# Side-chain changes in a nanobody against a DUF1844 protein

Target, a DUF1844 domain-containing protein from the Bacteroidota/Chlorobiota group: MDDLKNLNEDQQKQLLFMMLVQQHQQIGMMGLGKIKNPTTDQIDRDLGSAKYAIDTLNALAEYTDGNLPIELKSYLDQSLINLRLNYADEVKKEDSISGKSSKEKVQGETESFEAKKD

Starting nanobody (VHH): EVQLVESGGGLVKPGGSLRLSCAASGRTDSNYVMAWFRQAPGKEREFVSAIYLGVFTVYADSVKGRFTISRDNAKNSLYLQMNSLRAEDTAVYYCAANRLNILALDPSLFAYWGQGTLVTVSS

Folding the sequences together gives this model.
Amino acid sequence: MDDLKNLNEDQQKQLLFMMLVQQHQQIGMMGLGKIKNPTTDQIDRDLGSAKYAIDTLNALAEYTDGNLPIELKSYLDQSLINLRLNYADEVKKEDSISGKSSKEKVQGETESFEAKKD
Amino acid sequence: EVQLVESGGGLVKPGGSLRLSCAASGRTDSNYVMAWFRQAPGKEREFVSAIYLGVFTVYADSVKGRFTISRDNAKNSLYLQMNSLRAEDTAVYYCAANRLNILALDPSLFAYWGQGTLVTVSS
Repeated sequence: MDDLKNLNEDQQKQLLFMMLVQQHQQIGMMGLGKIKNPTTDQIDRDLGSAKYAIDTLNALAEYTDGNLPIELKSYLDQSLINLRLNYADEVKKEDSISGKSSKEKVQGETESFEAKKD
Repeated sequence: EVQLVESGGGLVKPGGSLRLSCAASGRTDSNYVMAWFRQAPGKEREFVSAIYLGVFTVYADSVKGRFTISRDNAKNSLYLQMNSLRAEDTAVYYCAANRLNILALDPSLFAYWGQGTLVTVSS
């Protein structure tokens, strides 16, 4: 068997970095309720997990600034843009729900979610 | 449980172009590497190109600049655009896939294979 041997060392490093980014994008999307958690086979929305994933990718972007091949930087930047937009939308849903609840009345429980909590 | 079916092979003159397609069934999300291999008569199967994460592409030196791998996630399909074809590109071309846990381009590490499609470049 005349095998192609391996990705070269630079390709291996680049791919490993992209896999790390992709893993955190998946964690983020699961926390945003956009994909199912493969372990539970359920949508497990958790904005804290989504924020963790975004914060992790932000740290990667900061510590690698100026040192990424253009394809990796583009991949990381696009992953962050997608997660940030979805996160902002999901936070708006939480605020909108709280705001509306605090107005109708019952509320007692609904008032505790005042819309001014941004 | 991934099934792969290649198409698009045929006879073409040197310098010509051909586009191979590989339809995947089952789950082949971004957690899979997809690749093209080829086997010429009397030779070992050799790596042609791979795409990781839908965007990270790798090419054998013999095809760089002439072949382009791409993936359409909506159609669950893998493509190989082959330009400037040469006689030495004559081979059976195979679509292959595996979970994204390999960094080697060794055919023995790929779990899923298509049946192959023949490309003949005749001068």

The site is mostly helical. Target Leu15, Met18 and Met19 form a greasy patch, covered by binder Tyr52, Leu53 and Phe56 in CDR2 and Leu100 and Leu103 in CDR3. Nearby, target Gln22 and Gln26 hydrogen-bond to CDR1.

Numbering is sequential along each chain, with no antibody scheme. All structures and binding effects are computed rather than measured. The parent sequence is the best design so far.

## Trial 1

Problem: Does Phe56His + Leu100Phe + Ala104Gln + Asp106Asn impair binding?

Solution: Yes, predicted binding is severely impaired. In the parent sequence, binder Phe56 lies against target Gln11, Gln14, Leu15 and Met18, Leu100 against target Met19, and Asp106 beside the like-charged target Asp3. Position 104 has no steady partner. The variant cannot be placed reliably. Polar histidine may suit the greasy patch poorly, but no change is isolated.

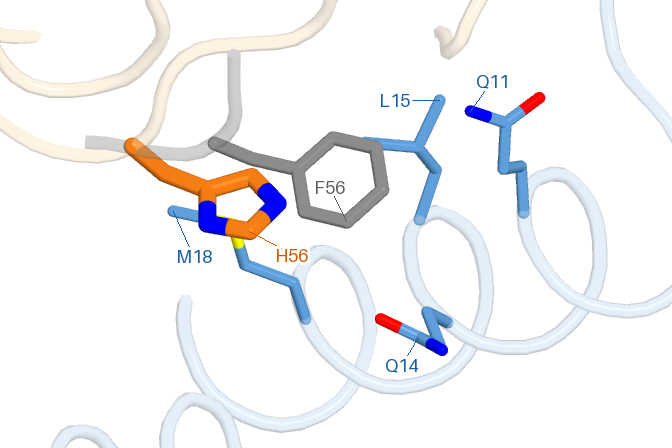
Phe56His beside target Gln11, Gln14, Leu15 and Met18, with the old side chain gray, the new orange and the target blue. In every panel, a dashed line is a polar contact in that particular model; a bond that most other predictions lack is treated as absent in the text.

## Trial 2

Problem: Is Ile102Thr an upgrade?

Solution: No, more of a predicted sidegrade, and it is not kept. Neither side chain at this CDR3 position steadily contacts the target, which may explain why a smaller, polar one is tolerated.

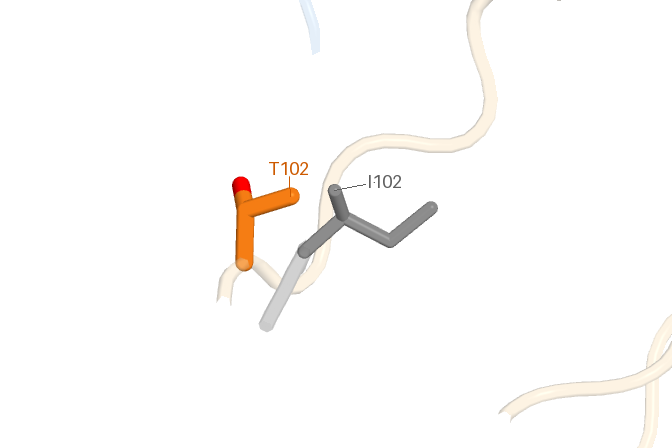
Ile102Thr, with no target residue close enough to draw.

## Trial 3

Problem: Is the Val55Phe + Ile102Thr + Leu103Ile + Ala104Gly variant a stronger binder than the parent sequence?

Solution: Yes, it is predicted to be stronger and becomes the parent sequence. Binder Ile103 keeps leucine's contacts with target Gln12, Leu15 and Leu16 and adds Leu4 and Leu7. In CDR2, position 55 trades target Tyr75 for Met18, while binder Leu53 loses target Met19. Positions 102 and 104, previously unengaged, now graze the target, the first at Met19 and the second at Asp3 and Leu4. Wider hydrophobic packing by Ile103, perhaps helped by a flexible glycine next door, is a plausible cause, though the changes share the credit.

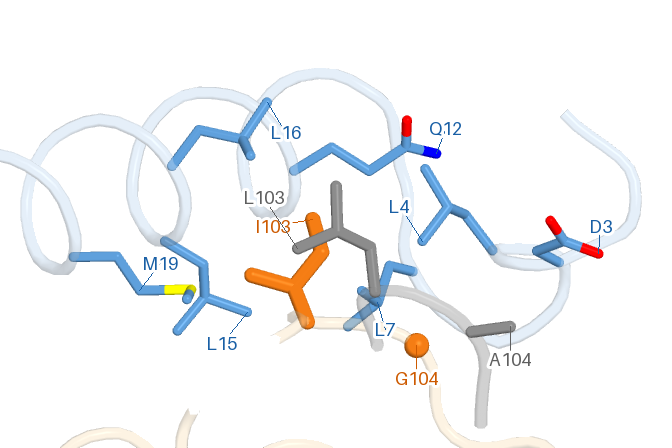
Leu103Ile + Ala104Gly near target Asp3, Leu4, Leu7, Gln12, Leu15 and Leu16.

## Trial 4

Problem: Does the Asn101Arg variant show enhanced affinity over the parent sequence?

Solution: No, predicted affinity is comparable, and Asn101 stays. Either CDR3 residue only brushes target Met19, so the added length and charge apparently find little use.

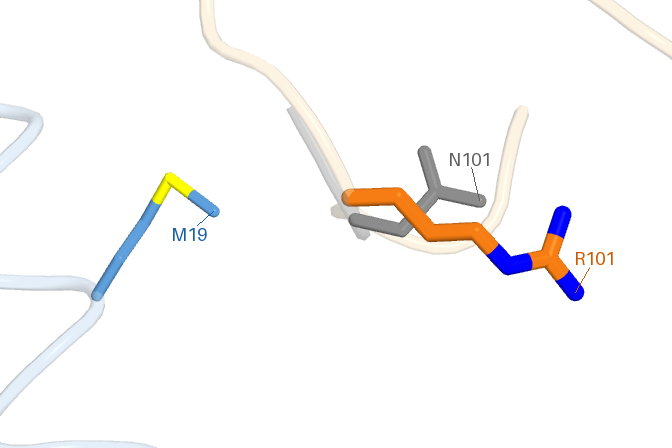
Asn101Arg near target Met19.

## Trial 5

Problem: Does Thr102Gly impair binding?

Solution: No; predicted binding is left intact, though without a gain Thr102 stays. The faint contact with target Met19 survives removal of the side chain, suggesting that threonine contributes little.

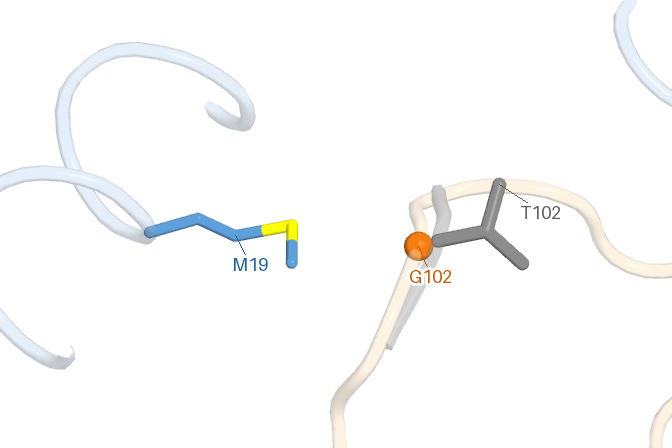
Thr102Gly near target Met19.

## Trial 6

Problem: Is Asn31Trp an upgrade?

Solution: No, it is modelled as a sidegrade and set aside. Binder Asn31 hydrogen-bonds to target Gln22 and Gln26, whereas tryptophan finds no lasting partner. Binder Leu100 also loses target Met19. These CDR1 hydrogen bonds seem dispensable, perhaps because water can replace them.

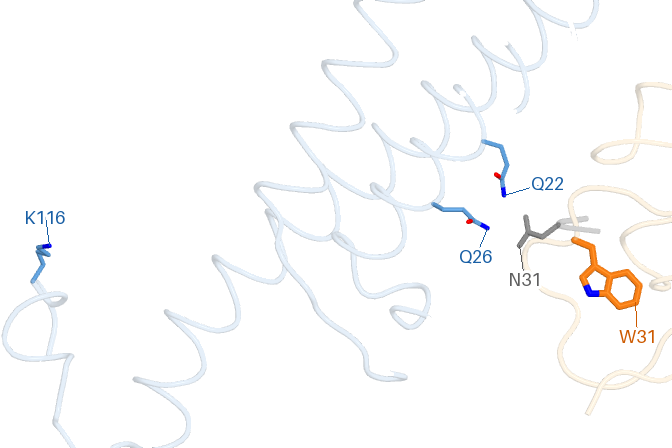
Asn31Trp with target Gln22, Gln26 and Lys116.

## Trial 7

Problem: Is the Arg99Gly + Thr102Asn + Ile103Val + Leu109Phe variant a stronger binder than the parent sequence?

Solution: No, it is predicted to be weaker. Of these CDR3 residues, Ile103 is the well-packed one, meeting target Leu4, Leu7, Gln12, Leu15 and Leu16. Binder Thr102 skims target Met19, and positions 99 and 109 lack steady contacts. Valine may underfill the leucine cluster, or the other changes may disturb the loop. The variant's placement is too uncertain to tell.

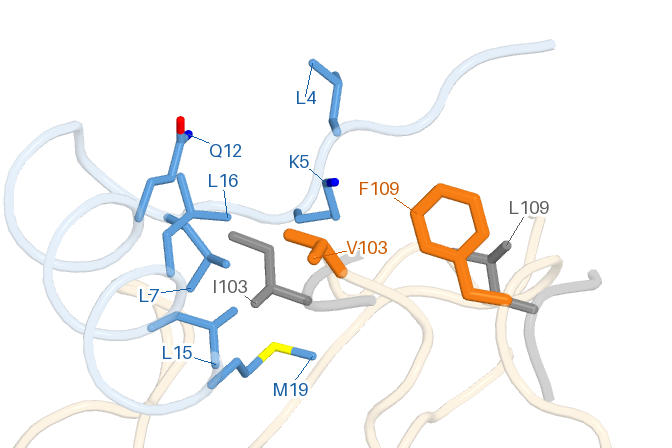
Ile103Val + Leu109Phe near target Leu4, Leu7, Gln12, Leu15 and Leu16.

## Trial 8

Problem: Does the Tyr52Phe + Thr102Lys + Gly104Glu variant show enhanced affinity?

Solution: No, predicted affinity is greatly diminished, and no dependable complex emerges. Binder Tyr52, which rests on target Leu15, loses its hydroxyl, and position 102 gains a charge near target Met19. Glutamate replaces a glycine that skirts target Asp3 and Leu4, so crowding or charge repulsion there is one possible cause.

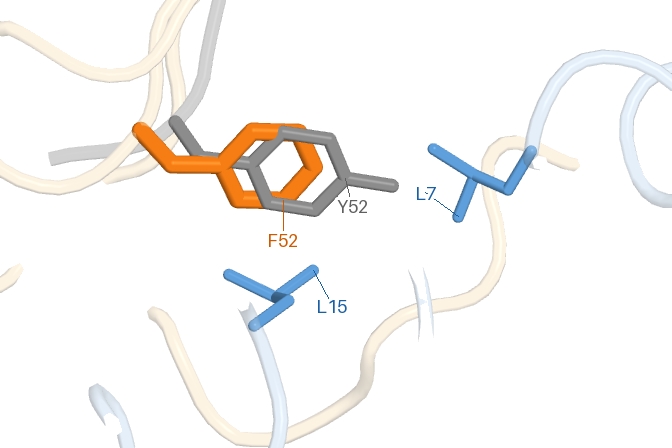
Tyr52Phe beside target Leu7 and Leu15.

## Trial 9

Problem: Does Thr28Ile + Gly54Asn + Phe56Tyr + Thr102Gly impair binding?

Solution: No; computed binding is about the same, and the parent sequence stands. Binder Tyr56 retains packing against target Gln14, Leu15 and Met18, loses Gln11 and gains a hydrogen bond to Gln14. Keeping the aromatic ring may make this an even trade. Positions 28 and 54 remain unengaged, and 102 still grazes target Met19.

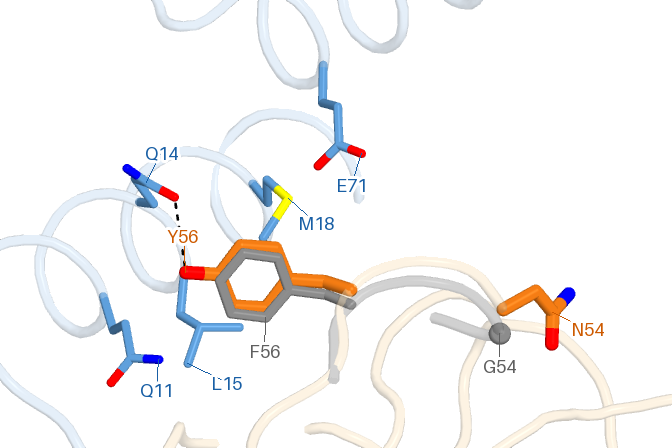
Phe56Tyr + Gly54Asn with target Gln11, Gln14, Leu15, Met18 and Glu71.

## Trial 10

Problem: Is Gly54Asp + Asn98Arg + Asn101Arg an upgrade?

Solution: Yes, a predicted upgrade, and all three changes carry forward. The contacts do not explain it. Positions 54 and 98 have no steady partner before or after, 101 still brushes target Met19, and binder Asn31 loses its hydrogen bond to target Gln26. Asn101Arg alone is neutral in trial 4, which points to the other changes or to the combination.

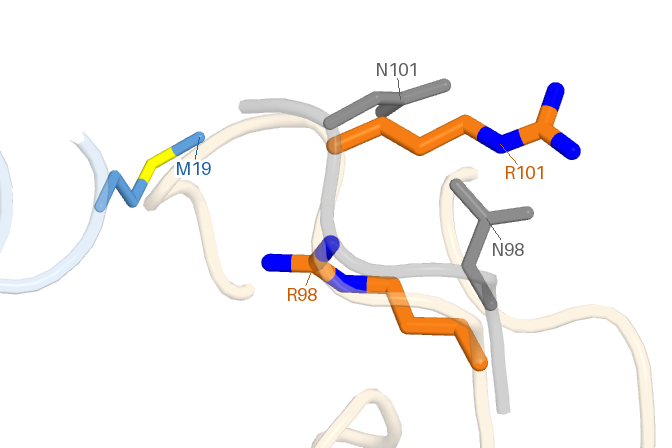
Asn101Arg + Asn98Arg with target Met19.

## Trial 11

Problem: Is the Tyr52Val + Leu100Ser + Ile103Leu variant a stronger binder than the parent sequence?

Solution: No, it is predicted to be far weaker, and its contacts cannot be assigned. In the parent sequence, binder Tyr52 covers target Leu15, Leu100 covers target Met19, and Ile103 spans the leucine cluster and that methionine. Shrinking the first two probably strips away hydrophobic packing, while leucine's different branching may shorten the reach of position 103.

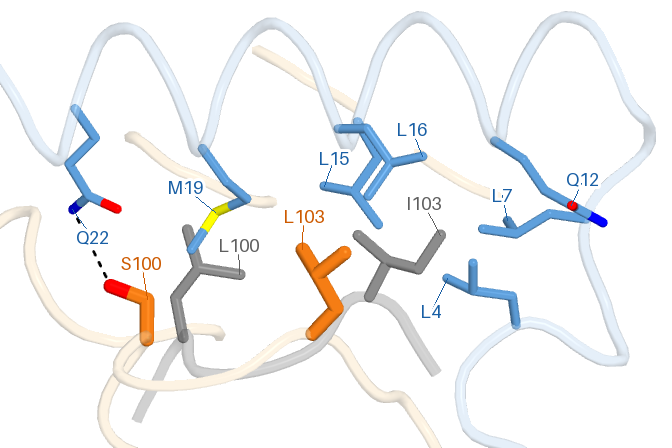
Ile103Leu + Leu100Ser near target Leu4, Leu7, Leu15, Leu16, Met19 and Gln22.

## Trial 12

Problem: Does the Asn31Gln + Tyr52Ile + Phe56Gln + Val58Asp variant show enhanced affinity?

Solution: No, computed affinity is sharply diminished, with no trustworthy binding geometry. The binder loses two aromatic rings that cover target Leu15, and a charge replaces the valine lying on target Leu7. Both alterations plausibly suit this nonpolar surface badly. The effect of lengthening binder Asn31, which hydrogen-bonds to target Gln22, cannot be separated out.

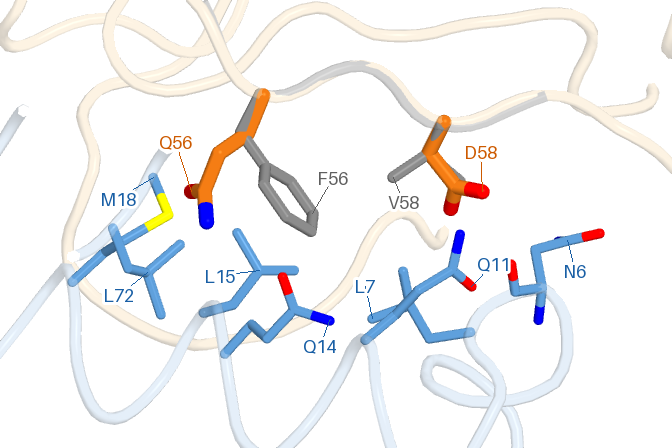
Phe56Gln + Val58Asp laid onto the parent sequence's pose, near target Leu7, Gln11, Gln14, Leu15 and Met18.

## Trial 13

Problem: Does Val58Tyr + Thr102Lys + Leu105Tyr + Asp106Lys impair binding?

Solution: Yes, predicted binding is badly impaired. In the parent sequence, binder Val58 and Leu105 press on target Leu7, and Thr102 skims target Met19. Target Asp3 touches binder Asp106 and shares a backbone hydrogen bond with Leu105. Two tyrosines may overcrowd target Leu7, outweighing any attraction between Lys106 and target Asp3, but no reliable structure confirms this.

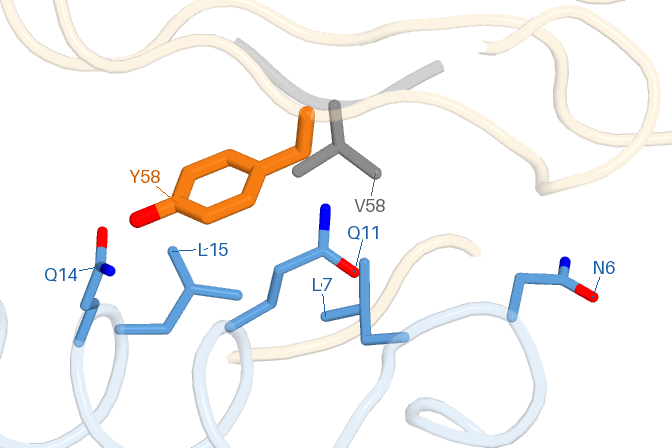
Val58Tyr near target Asn6, Leu7, Gln11, Gln14 and Leu15.

## Trial 14

Problem: Is Asp54Asn + Phe55Val + Arg101Asn + Thr102Gly an upgrade?

Solution: No, a predicted downgrade. Binder Phe55 by now lies against target Met18, Glu71 and Tyr75, whereas valine only grazes Met18 and Tyr75. Binder Leu53 also loses target Tyr75, positions 101 and 102 leave target Met19, and 54 stays unengaged. A hydrogen bond gained between binder Ser30 and target Gln22 does not compensate. Since swaps between these residues at 101 and 102 are neutral in trials 4 and 5, the lost ring is a likely cause, though the charge at 54 may matter too.

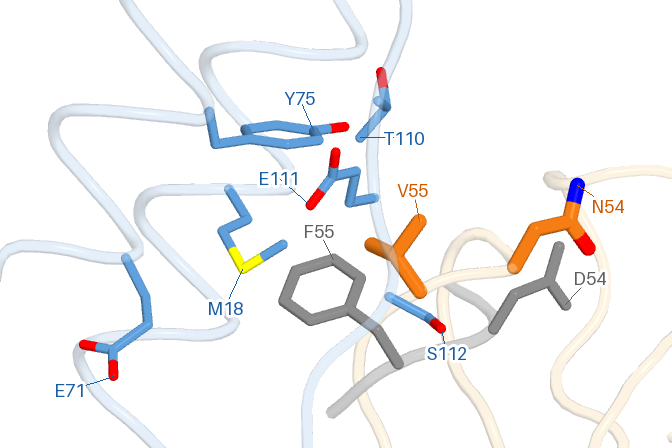
Phe55Val + Asp54Asn near target Met18, Glu71 and Tyr75.

## Trial 15

Problem: Is the Asn31Met variant a stronger binder than the parent sequence?

Solution: Yes, it is predicted to be stronger and is kept. Methionine gives up the hydrogen bond to target Gln22 and makes no steady contact itself. Meanwhile, target Met18 gains binder Tyr52 and Leu100 as partners and loses Phe56. The benefit may come indirectly from this repacking. Merely removing asparagine seems insufficient, since tryptophan brings no gain in trial 6.

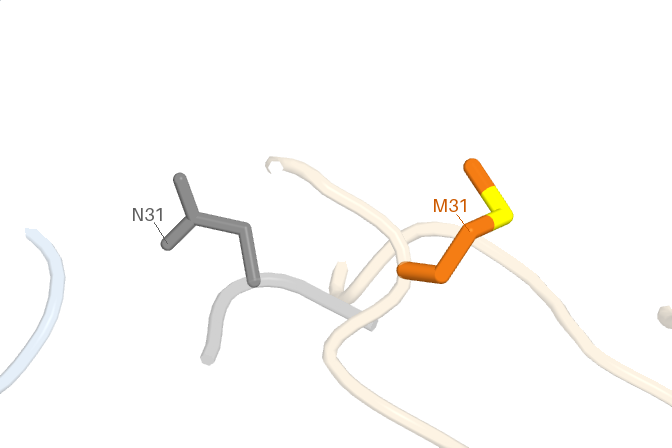
Asn31Met, with the old binder laid onto the new pose and no target residue close enough to draw.

## What this target wants

The best design overall comes from trial 15: EVQLVESGGGLVKPGGSLRLSCAASGRTDSMYVMAWFRQAPGKEREFVSAIYLDFFTVYADSVKGRFTISRDNAKNSLYLQMNSLRAEDTAVYYCAARRLRTIGLDPSLFAYWGQGTLVTVSS

It carries Asn31Met + Gly54Asp + Val55Phe + Asn98Arg + Asn101Arg + Ile102Thr + Leu103Ile + Ala104Gly. Its predicted binding is far better than the starting design's, with moderate confidence in the modelled interface.

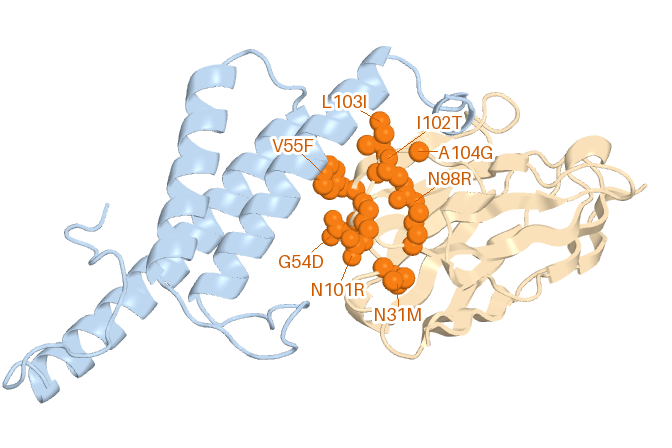
The final complex, with the target pale blue, the binder pale orange and side chains that differ from the start as orange spheres.

The predictions favor broad hydrophobic coverage of the target's leucines and methionines. In CDR3, that means aliphatic side chains: Ile103 in the leucine cluster, Leu100 on target Met18 and Met19, and Leu105 joining CDR2's Val58 on target Leu7. In CDR2, it also means aromatic rings: Tyr52 and Phe56 over target Leu15, with tyrosine apparently tolerated at 56, and Phe55 against target Met18, Glu71 and Tyr75.

Individual side-chain hydrogen bonds appear less decisive. Binder Met31 and the combination of Asp54, Arg98 and Arg101 are favored despite little direct contact, while position 102 accepts isoleucine, threonine or glycine.

The predictions disfavor combinations that replace binder Tyr52, put small polar or amide side chains at 56 or 100, shrink 55 or 103, or add bulk or charge at 58, 104 or 105. Each warning rests on several changes made together, so none is established for a single residue.